# Designing an antibody Fv against dynein light chain roadblock

The target was roadblock, a light chain of the dynein motor complex, from Bilateria. The modelled site combined strand and loop residues with the start of a neighbouring helix.

Target sequence: MTPVEETLKRIQSHKGVIGTMVVNAEGIPIRTTLDNSTTVQYAGLLHHLTMKAKSTVRDIDPQNDLTFLRIRSKKHEIMVAPDKEYLLIVIQNPCE

Starting Fv: VH: EVTLKESGPALVKPTQTLTLTCTFSGFSASDFSFSAGWIRQPPGKALEWLANIGYTDKKYYNPSLKNRLTISKDTSKNQVVLTMTNMDPVDTATYYCARVEVLALDVWGQGTMVTVSS VL: DIQMTQSPSSLSASVGDRVTITCLASEDILYFVAWYQQKPGKAPKLLIYAAHIRHSGVPSRFSGSGSGTDYTLTISSLQPEDFATYYCQQTYNDEGTFGGGTKVEIK

Structure prediction before any mutation:
């Protein structure tokens, strides 16, 4: 079991987690617990947003790196963690 | 390491209901979420997707058959079950279950032939 | 729903030939295509997913390409074990439509 798979297993055990996915450097989902349509939509959008967030952090300070992105909306919280060349993505109920 | 096996009747009479079971082995269903689908293939013909069931128990059906199909999952038994009502001789086919992974069917069962005749 | 038109329906080729099989989607499926190999009496076997990513254990002579609505499976140098029927499948949505298949036969 890879370090990524071990991390996903731990996250999947938390209450409130709706789904998880792993997206590679090309924006292609390589692991998912969600249906195809949700995975396709989320992977594309979140990969693009995270790449923008990465460039923003580095443009502000070239010696810095994005380590975590959290998006809280009315219905969901989405967490994105870059890990080497891939993204770990978790969709969960809002913290409360 | 993961294997799937279909089970069910080899012969069904017209108008009867077919129930097929897909049994998973090679890991515990409680340890990891499992998405699965059913596909059929009439003799000498192309593959036809029937239904999928996802990790969150979300269900998807072939629109041309959706009134006849029901898919369910029993994680305590490591099983996915397909029910197809009102069978007809044109439904004669090999029925496969398969695991859905990376938006593809990466592990397939060996298939079970179902013949519909009087 | 998304239609997948696969061509050709059959072809004859010799060992060592380059074989190309195409699949046309009725709408943009953003490279979410899988390719399968099926030998007589056997279950299909996944070759390629996400249009170009080879599944584990698949020989490098198999490659996938394409974008938008047009997708291609290529076998760069056909081997005796490659005579089979090949299917594409759209994996863009949850209705998983298959193409009609391409039977590759020995010439």
């Amino acid at each position: 079991m890879t370090p990524v798979e071990e991390t996903l297993k731990r996250i999947q055990s938390h209450k409130g987690v709706i789904g998880t996915m792993v997206v590679n450097a090309e924006g292609i989902p390589i692991r998912t617990t969600l249906d195809n349509s949700t995975t396709v939509q989320y992977a594309g959008l979140l990969h693009h947003l995270t790449m923008k967030a990465k460039s923003t952090v580095r443009d502000i300070d070239p010696q810095n790196d994005l380590t975590f992105l959290r998006i809280r909306s009315k219905k969901h919280e989405i967490m994105v963690a870059p890990d080497k060349e891939y993204l770990l993505i978790v969709i969960q109920n809002p913290c409360e | 390491e993961v294997t799937l096996k279909e089970s069910g009747p080899a012969l069904v009479k017209p108008t009867q209901t077919l129930t097929l079971t897909c049994t998973f082995s090679g890991f515990s269903a409680s340890d990891f979420s499992f998405s699965a689908g059913w596909i059929r293939q009439p003799p000498g013909k192309a593959l036809e997707w029937l239904a999928n069931i996802g990790y969150t128990d979300k269900k998807y059906y072939n629109p041309s058959l959706k009134n006849r199909l029901t898919i369910s999952k029993d994680t305590s038994k490591n099983q996915v079950v397909l029910t197809m009502t009102n069978m007809d001789p044109v439904d004669t086919a090999t029925y496969y279950c398969a695991r859905v992974e990376v938006l593809a069917l990466d592990v397939w069962g060996q298939g079970t032939m179902v013949t519909v005749s009087s | 729903d998304i239609q997948m038109t696969q061509s050709p329906s059959s072809l004859s080729a010799s060992v060592g030939d380059r074989v190309t099989i195409t699949c046309l989607a009725s709408e943009d499926i953003l490279y979410f295509v899988a390719w399968y190999q099926q030998k007589p009496g056997k279950a299909p076997k996944l070759l390629i997913y996400a249009a170009h990513i080879r599944h584990s254990g698949v020989p490098s002579r198999f490659s996938g390409s394409g974008s938008g609505t047009d997708y291609t499976l290529t076998i760069s140098s056909l081997q005796p074990e490659d005579f089979a029927t090949y299917y594409c499948q759209q994996t863009y949505n949850d209705e998983g439509t298959f193409g009609g298949g391409t039977k590759v036969e020995i010439k």

Binder residues carry VH or VL, and all others belong to the target. Numbering is sequential along each chain, not an antibody scheme. Every structure and outcome here reflects a computed view of the interface, not a lab measurement.

## VH CDR1, VH CDR2 and the VL loops

Trial 1 tested VH F32Y and VH G54Y on the target: a large predicted improvement. The starting Fv had no reliable placement. Now VH Tyr32 lay against Leu8, Arg31 and Thr33, while VH Tyr54 covered Leu34 and Asp35 and hydrogen-bonded to Asn36. Replacing glycine with a ring plausibly supplied missing surface, though neither substitution was tested alone. This became the current lead.

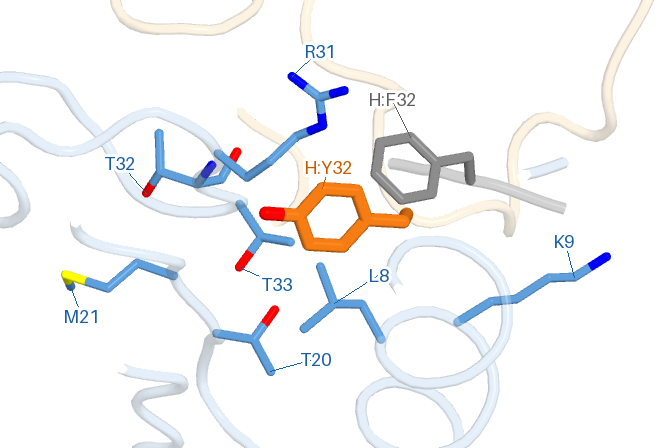
VH F32Y near Leu8, Arg31 and Thr33, with the old side chain gray, the new one orange and target residues blue. Only one of the repeated predictions is pictured each time, with dashes for its possible hydrogen bonds; the discussion ignores those that don't recur across predictions.

In trial 2, VL F32Y with VL D94N was predicted to favor complex formation, and both were kept. Either ring at VL 32 rested on Pro29 and Val40. VL Asp94 had put a negative charge beside Asp35, whereas asparagine hydrogen-bonded to it and preserved the bonds to Asn36 and Ser37. Relief of repulsion seemed the likeliest explanation.

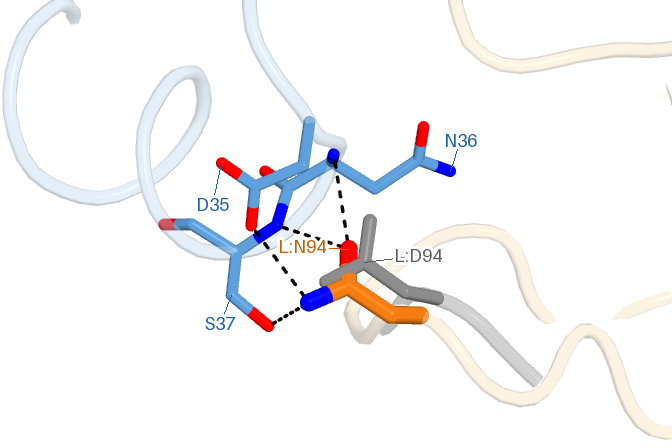
VL D94N beside Asp35, Asn36 and Ser37.

Trial 3 flagged VL N93G with VL N94D as probably looser than the current lead in the model, so both were dropped. VL Gly93 gained a backbone bond to Asn36, but the like charges met again and VH Leu103 lost its backbone bond to Asn36. That supported the repulsion reading.

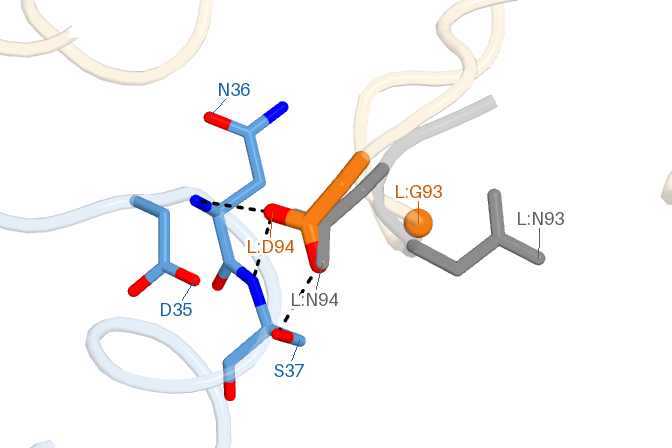
VL N94D and VL N93G with Asp35, Asn36 and Ser37.

Trial 4 tried VH Y60N and VL T91R: a predicted wash, not adopted. VH Asn60 gave up tyrosine's hydrogen bond to Asp35, while VL 91 still bonded to Asn36 through its backbone. Gains elsewhere, including a bond from VH Ser33 to Arg31, may have offset losses such as the salt bridge from VH Glu101 to Arg31.

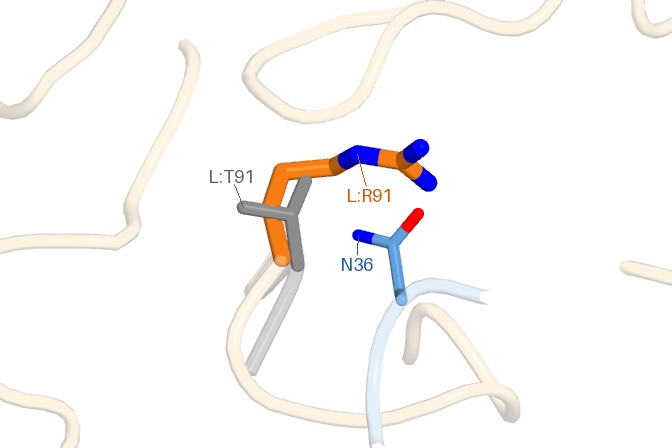
VL T91R next to Asn36.

In trial 5, VH Y54I with VL Y92I was predicted to strongly disfavor complex formation and was discarded. VH Ile54 only grazed the loop that tyrosine had covered, and had no hydroxyl to offer Asn36. VL Ile92 still met Val40. The visible damage centred on VH 54, but either substitution could have contributed.

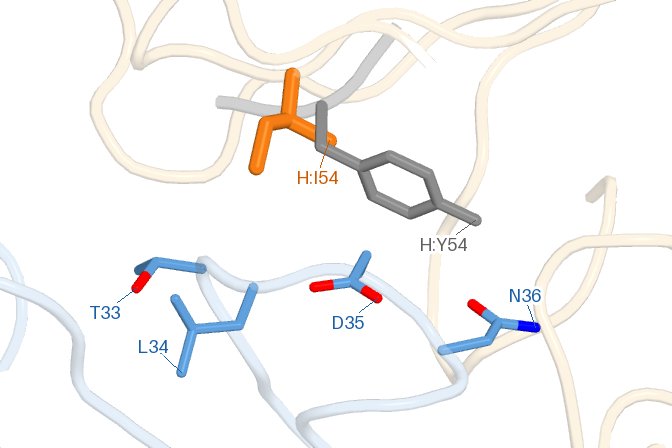
VH Y54I facing Thr33 through Asn36.

Trial 6 marked VH Y32E with VL N93Q as looser by prediction, leaving the current lead in place. VH Tyr32, by then leaning on Lys9, gave way to a glutamate with no lasting contact, despite the opposite charges. VL Gln93 gained a backbone bond to Asn36, but VL Asn94 lost its bond to Asp35.

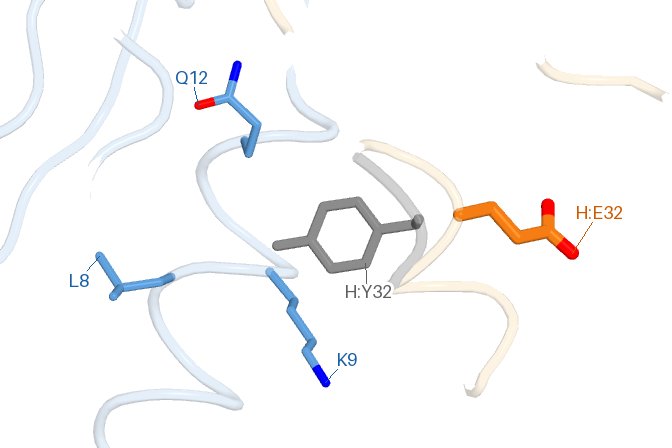
VH Y32E near Leu8, Lys9 and Gln12.

## The CDR3 loops and the Glu26 to Val40 stretch

Trial 7 combined VH Y55Q, VH V102A and VL G96L: a predicted improvement, and all three entered the current lead. VH 55 stayed against Thr33 and VH 102 against Ile30, while VL Leu96 brushed Asn36, where glycine had made no consistent contact. These small differences did not explain the gain.

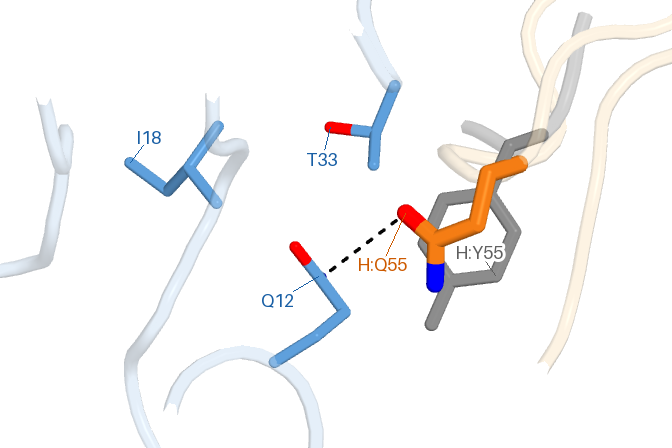
VH Y55Q with Gln12, Ile18 and Thr33.

In trial 8, VH V100H with VL I53V likely disfavored the modelled complex and was set aside. VH His100 turned a glancing contact with Asn36 into a hydrogen bond, but VH Leu103 lost its own bond there, and VH Lys58 its salt bridge to Asp35. The shorter VL Val53 scarcely reached Ile28, possibly costing hydrophobic burial.

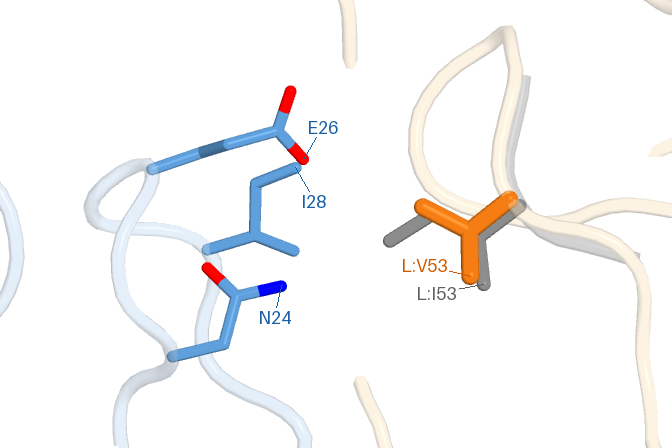
VL I53V near Asn24, Glu26 and Ile28.

Trial 9 flagged VL T91E with VL Y92I as far looser than the current lead in the prediction, and neither was kept. VL 91 retained its backbone bond to Asn36 and VL 92 its contact with Val40, so the contacts left the drop unexplained. VL Y92I had now featured in two large setbacks, though never alone.

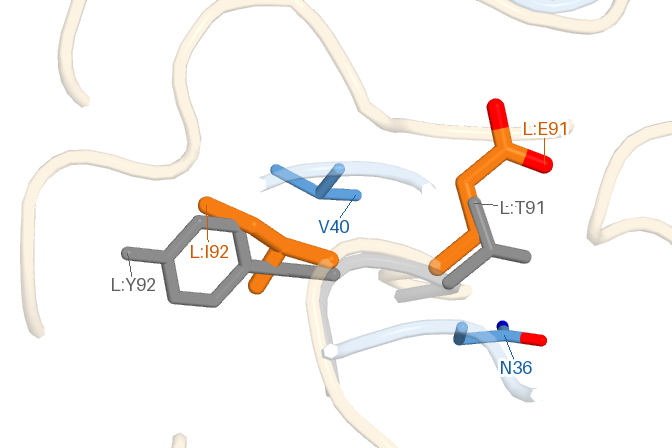
VL Y92I and VL T91E with Asn36 and Val40.

Trial 10 put VH E101H and VL Y32A on the target: a predicted impairment, not retained. VH His101 stayed against Arg31 and bonded to it, but lost glutamate's bond to the Thr32 backbone. VL Ala32 no longer reached Pro29 or Val40, probably leaving that nonpolar patch less covered.

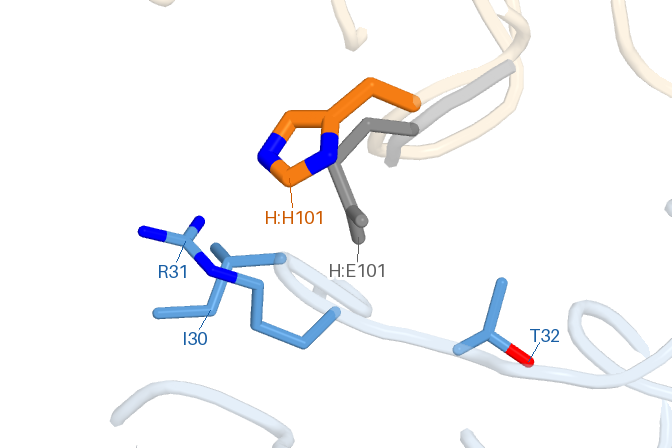
VH E101H beside Ile30, Arg31 and Thr32.

In trial 11, VL H52F with VL T91N was computed to disfavor complex formation heavily, so the current lead stood. VL Phe52 traded histidine's hydrogen bond to Glu26 for contact with Ile28. VL Asn91 kept its backbone bond to Asn36, while that from VH Leu103 disappeared. The added nonpolar contact apparently did not compensate.

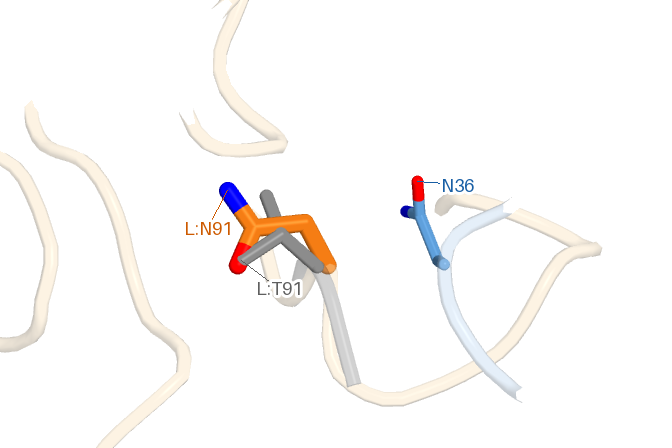
VL T91N next to Asn36.

## Around Thr33 to Ser37 and its flanks

Trial 12 marked VH Y54T with VH A102M as probably looser in the model, and both were dropped. VH Thr54 still touched Leu34 and Asp35, but bonded to the Thr33 backbone instead of Asn36. VH Met102 only skimmed Pro29 and Ile30, where alanine had sat against Ile30, suggesting a poor fit for a long side chain.

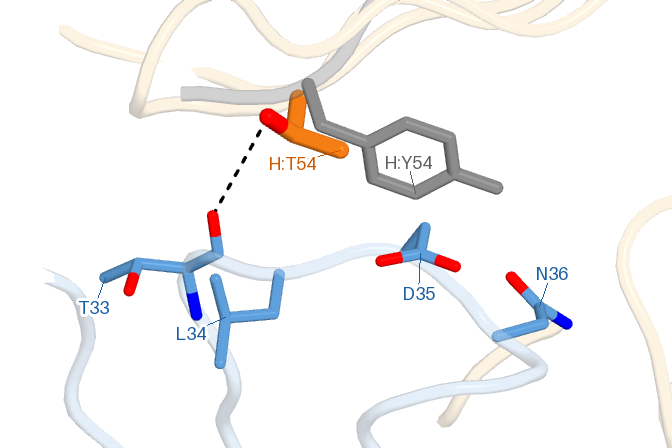
VH Y54T facing Thr33 through Asn36.

Trial 13 tested VH Q55N and VL N94H: a computed impairment, not carried forward. VH Asn55 kept the Thr33 contact. VL His94, however, lost asparagine's hydrogen bonds to Asp35, Ser37 and the adjoining backbone. The bulkier ring probably could not reproduce the small amide's geometry.

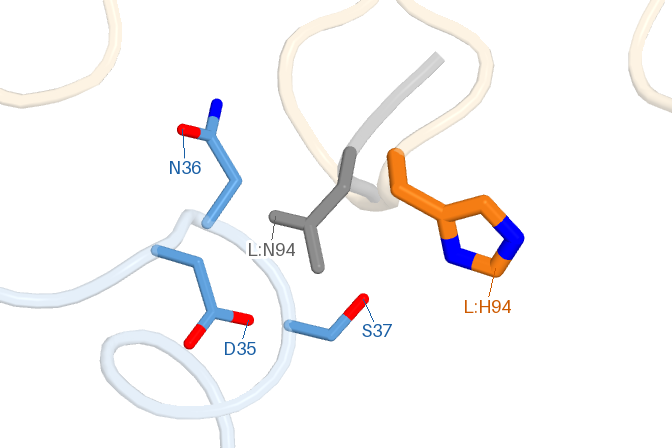
VL N94H beside Asp35, Asn36 and Ser37.

In trial 14, VL Y32I with VL L96I likely disfavored the predicted complex and was discarded. VL Ile32 held Val40 but lost Pro29, and VL 96 remained marginal at Asn36. Aromatic faces stack well on proline, which may explain why both designs lacking a ring at VL 32 fell back.

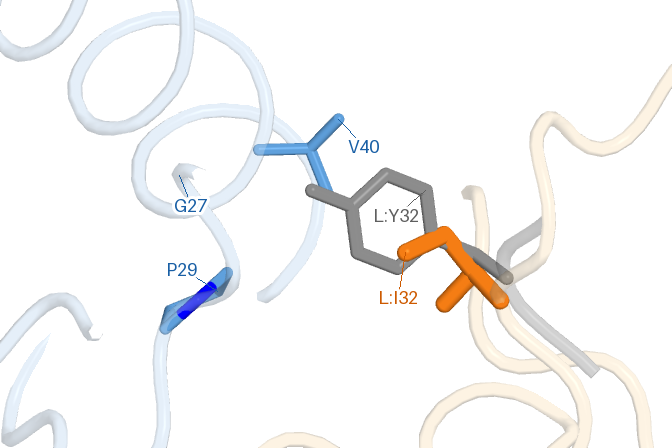
VL Y32I with Gly27, Pro29 and Val40.

Trial 15 flagged VH Y54R with VH A102T as much looser by prediction, so neither stayed. VH Arg54 bonded to Asn36 and the Thr32 and Leu34 backbones, but lost tyrosine's packing. VH Thr102 added a backbone bond to Ile30, while VH Leu103 let go of Asn36. New hydrogen bonds seemed a poor exchange for close fit.

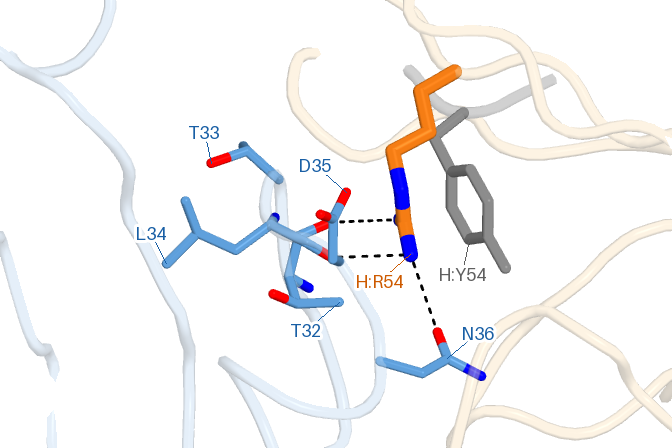
VH Y54R near Thr32 through Asn36, with the old binder laid onto the new pose.

Trial 16 tried VH Q55W and VH L103H: a predicted impairment, not adopted. VH Trp55 kept Thr33 and also reached Gln12. VH His103 still touched Asn36 and Thr39, but lost leucine's Pro29 contact and backbone bond to Asn36.

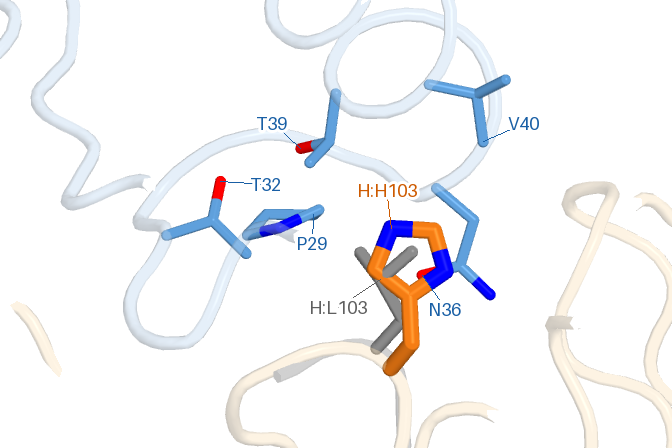
VH L103H among Pro29, Asn36 and Thr39.

In trial 17, VH D31S with VH Q55W likely left modelled complex formation unaffected, and the current lead stood. VH Ser31 lost only a faint contact with Lys9, and VH Trp55 again spanned Gln12 and Thr33. Tryptophan thus looked tolerated, pointing to VH L103H as the previous trial's liability.

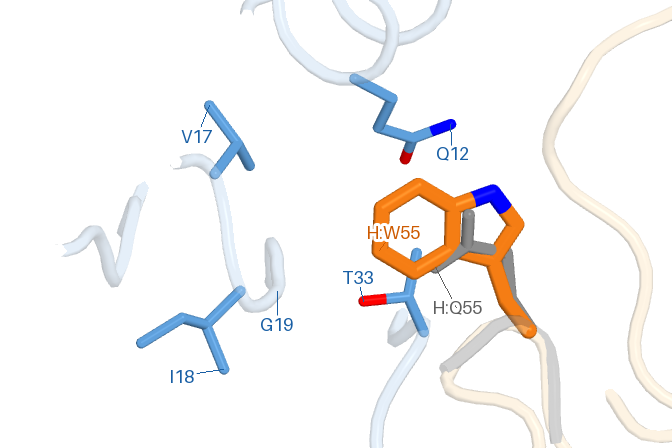
VH Q55W near Gln12, Ile18 and Thr33.

## The whole interface

The best design came from trial 7. It carried VH F32Y, G54Y, Y55Q and V102A, plus VL F32Y, D94N and G96L, and ranked far above the start, with a confidently predicted interface.

Final Fv: VH: EVTLKESGPALVKPTQTLTLTCTFSGFSASDYSFSAGWIRQPPGKALEWLANIYQTDKKYYNPSLKNRLTISKDTSKNQVVLTMTNMDPVDTATYYCARVEALALDVWGQGTMVTVSS VL: DIQMTQSPSSLSASVGDRVTITCLASEDILYYVAWYQQKPGKAPKLLIYAAHIRHSGVPSRFSGSGSGTDYTLTISSLQPEDFATYYCQQTYNNELTFGGGTKVEIK

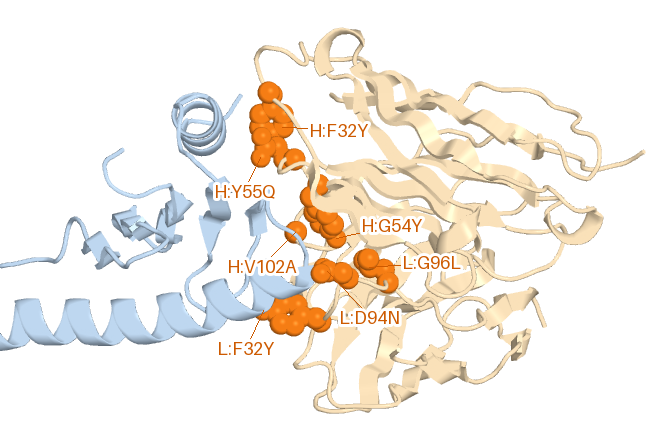
The final complex, with the target pale blue, the binder pale orange and side chains that differ from the start as orange spheres.

The predictions favored a polar grip on Asp35, Asn36 and Ser37: tyrosine at VH 54, a small neutral amide at VL 94 and leucine at VH 103, with VH Lys58 and VH Tyr60 also engaging Asp35. Alongside, they favored an aromatic ring at VL 32 over Pro29 and Val40, tyrosine at VL 92 on Val40, isoleucine at VL 53 on Ile28 and a small residue at VH 102 on Ile30. VL His52 and VH Glu101 supplied hydrogen bonds to Glu26 and the Thr32 backbone.

They argued against an acid at VL 94, removing the contacting rings at VH 54, VL 32 or VL 92, and sacrificing packing for extra hydrogen bonds. Because substitutions always came in groups, these preferences for single positions remain inferences.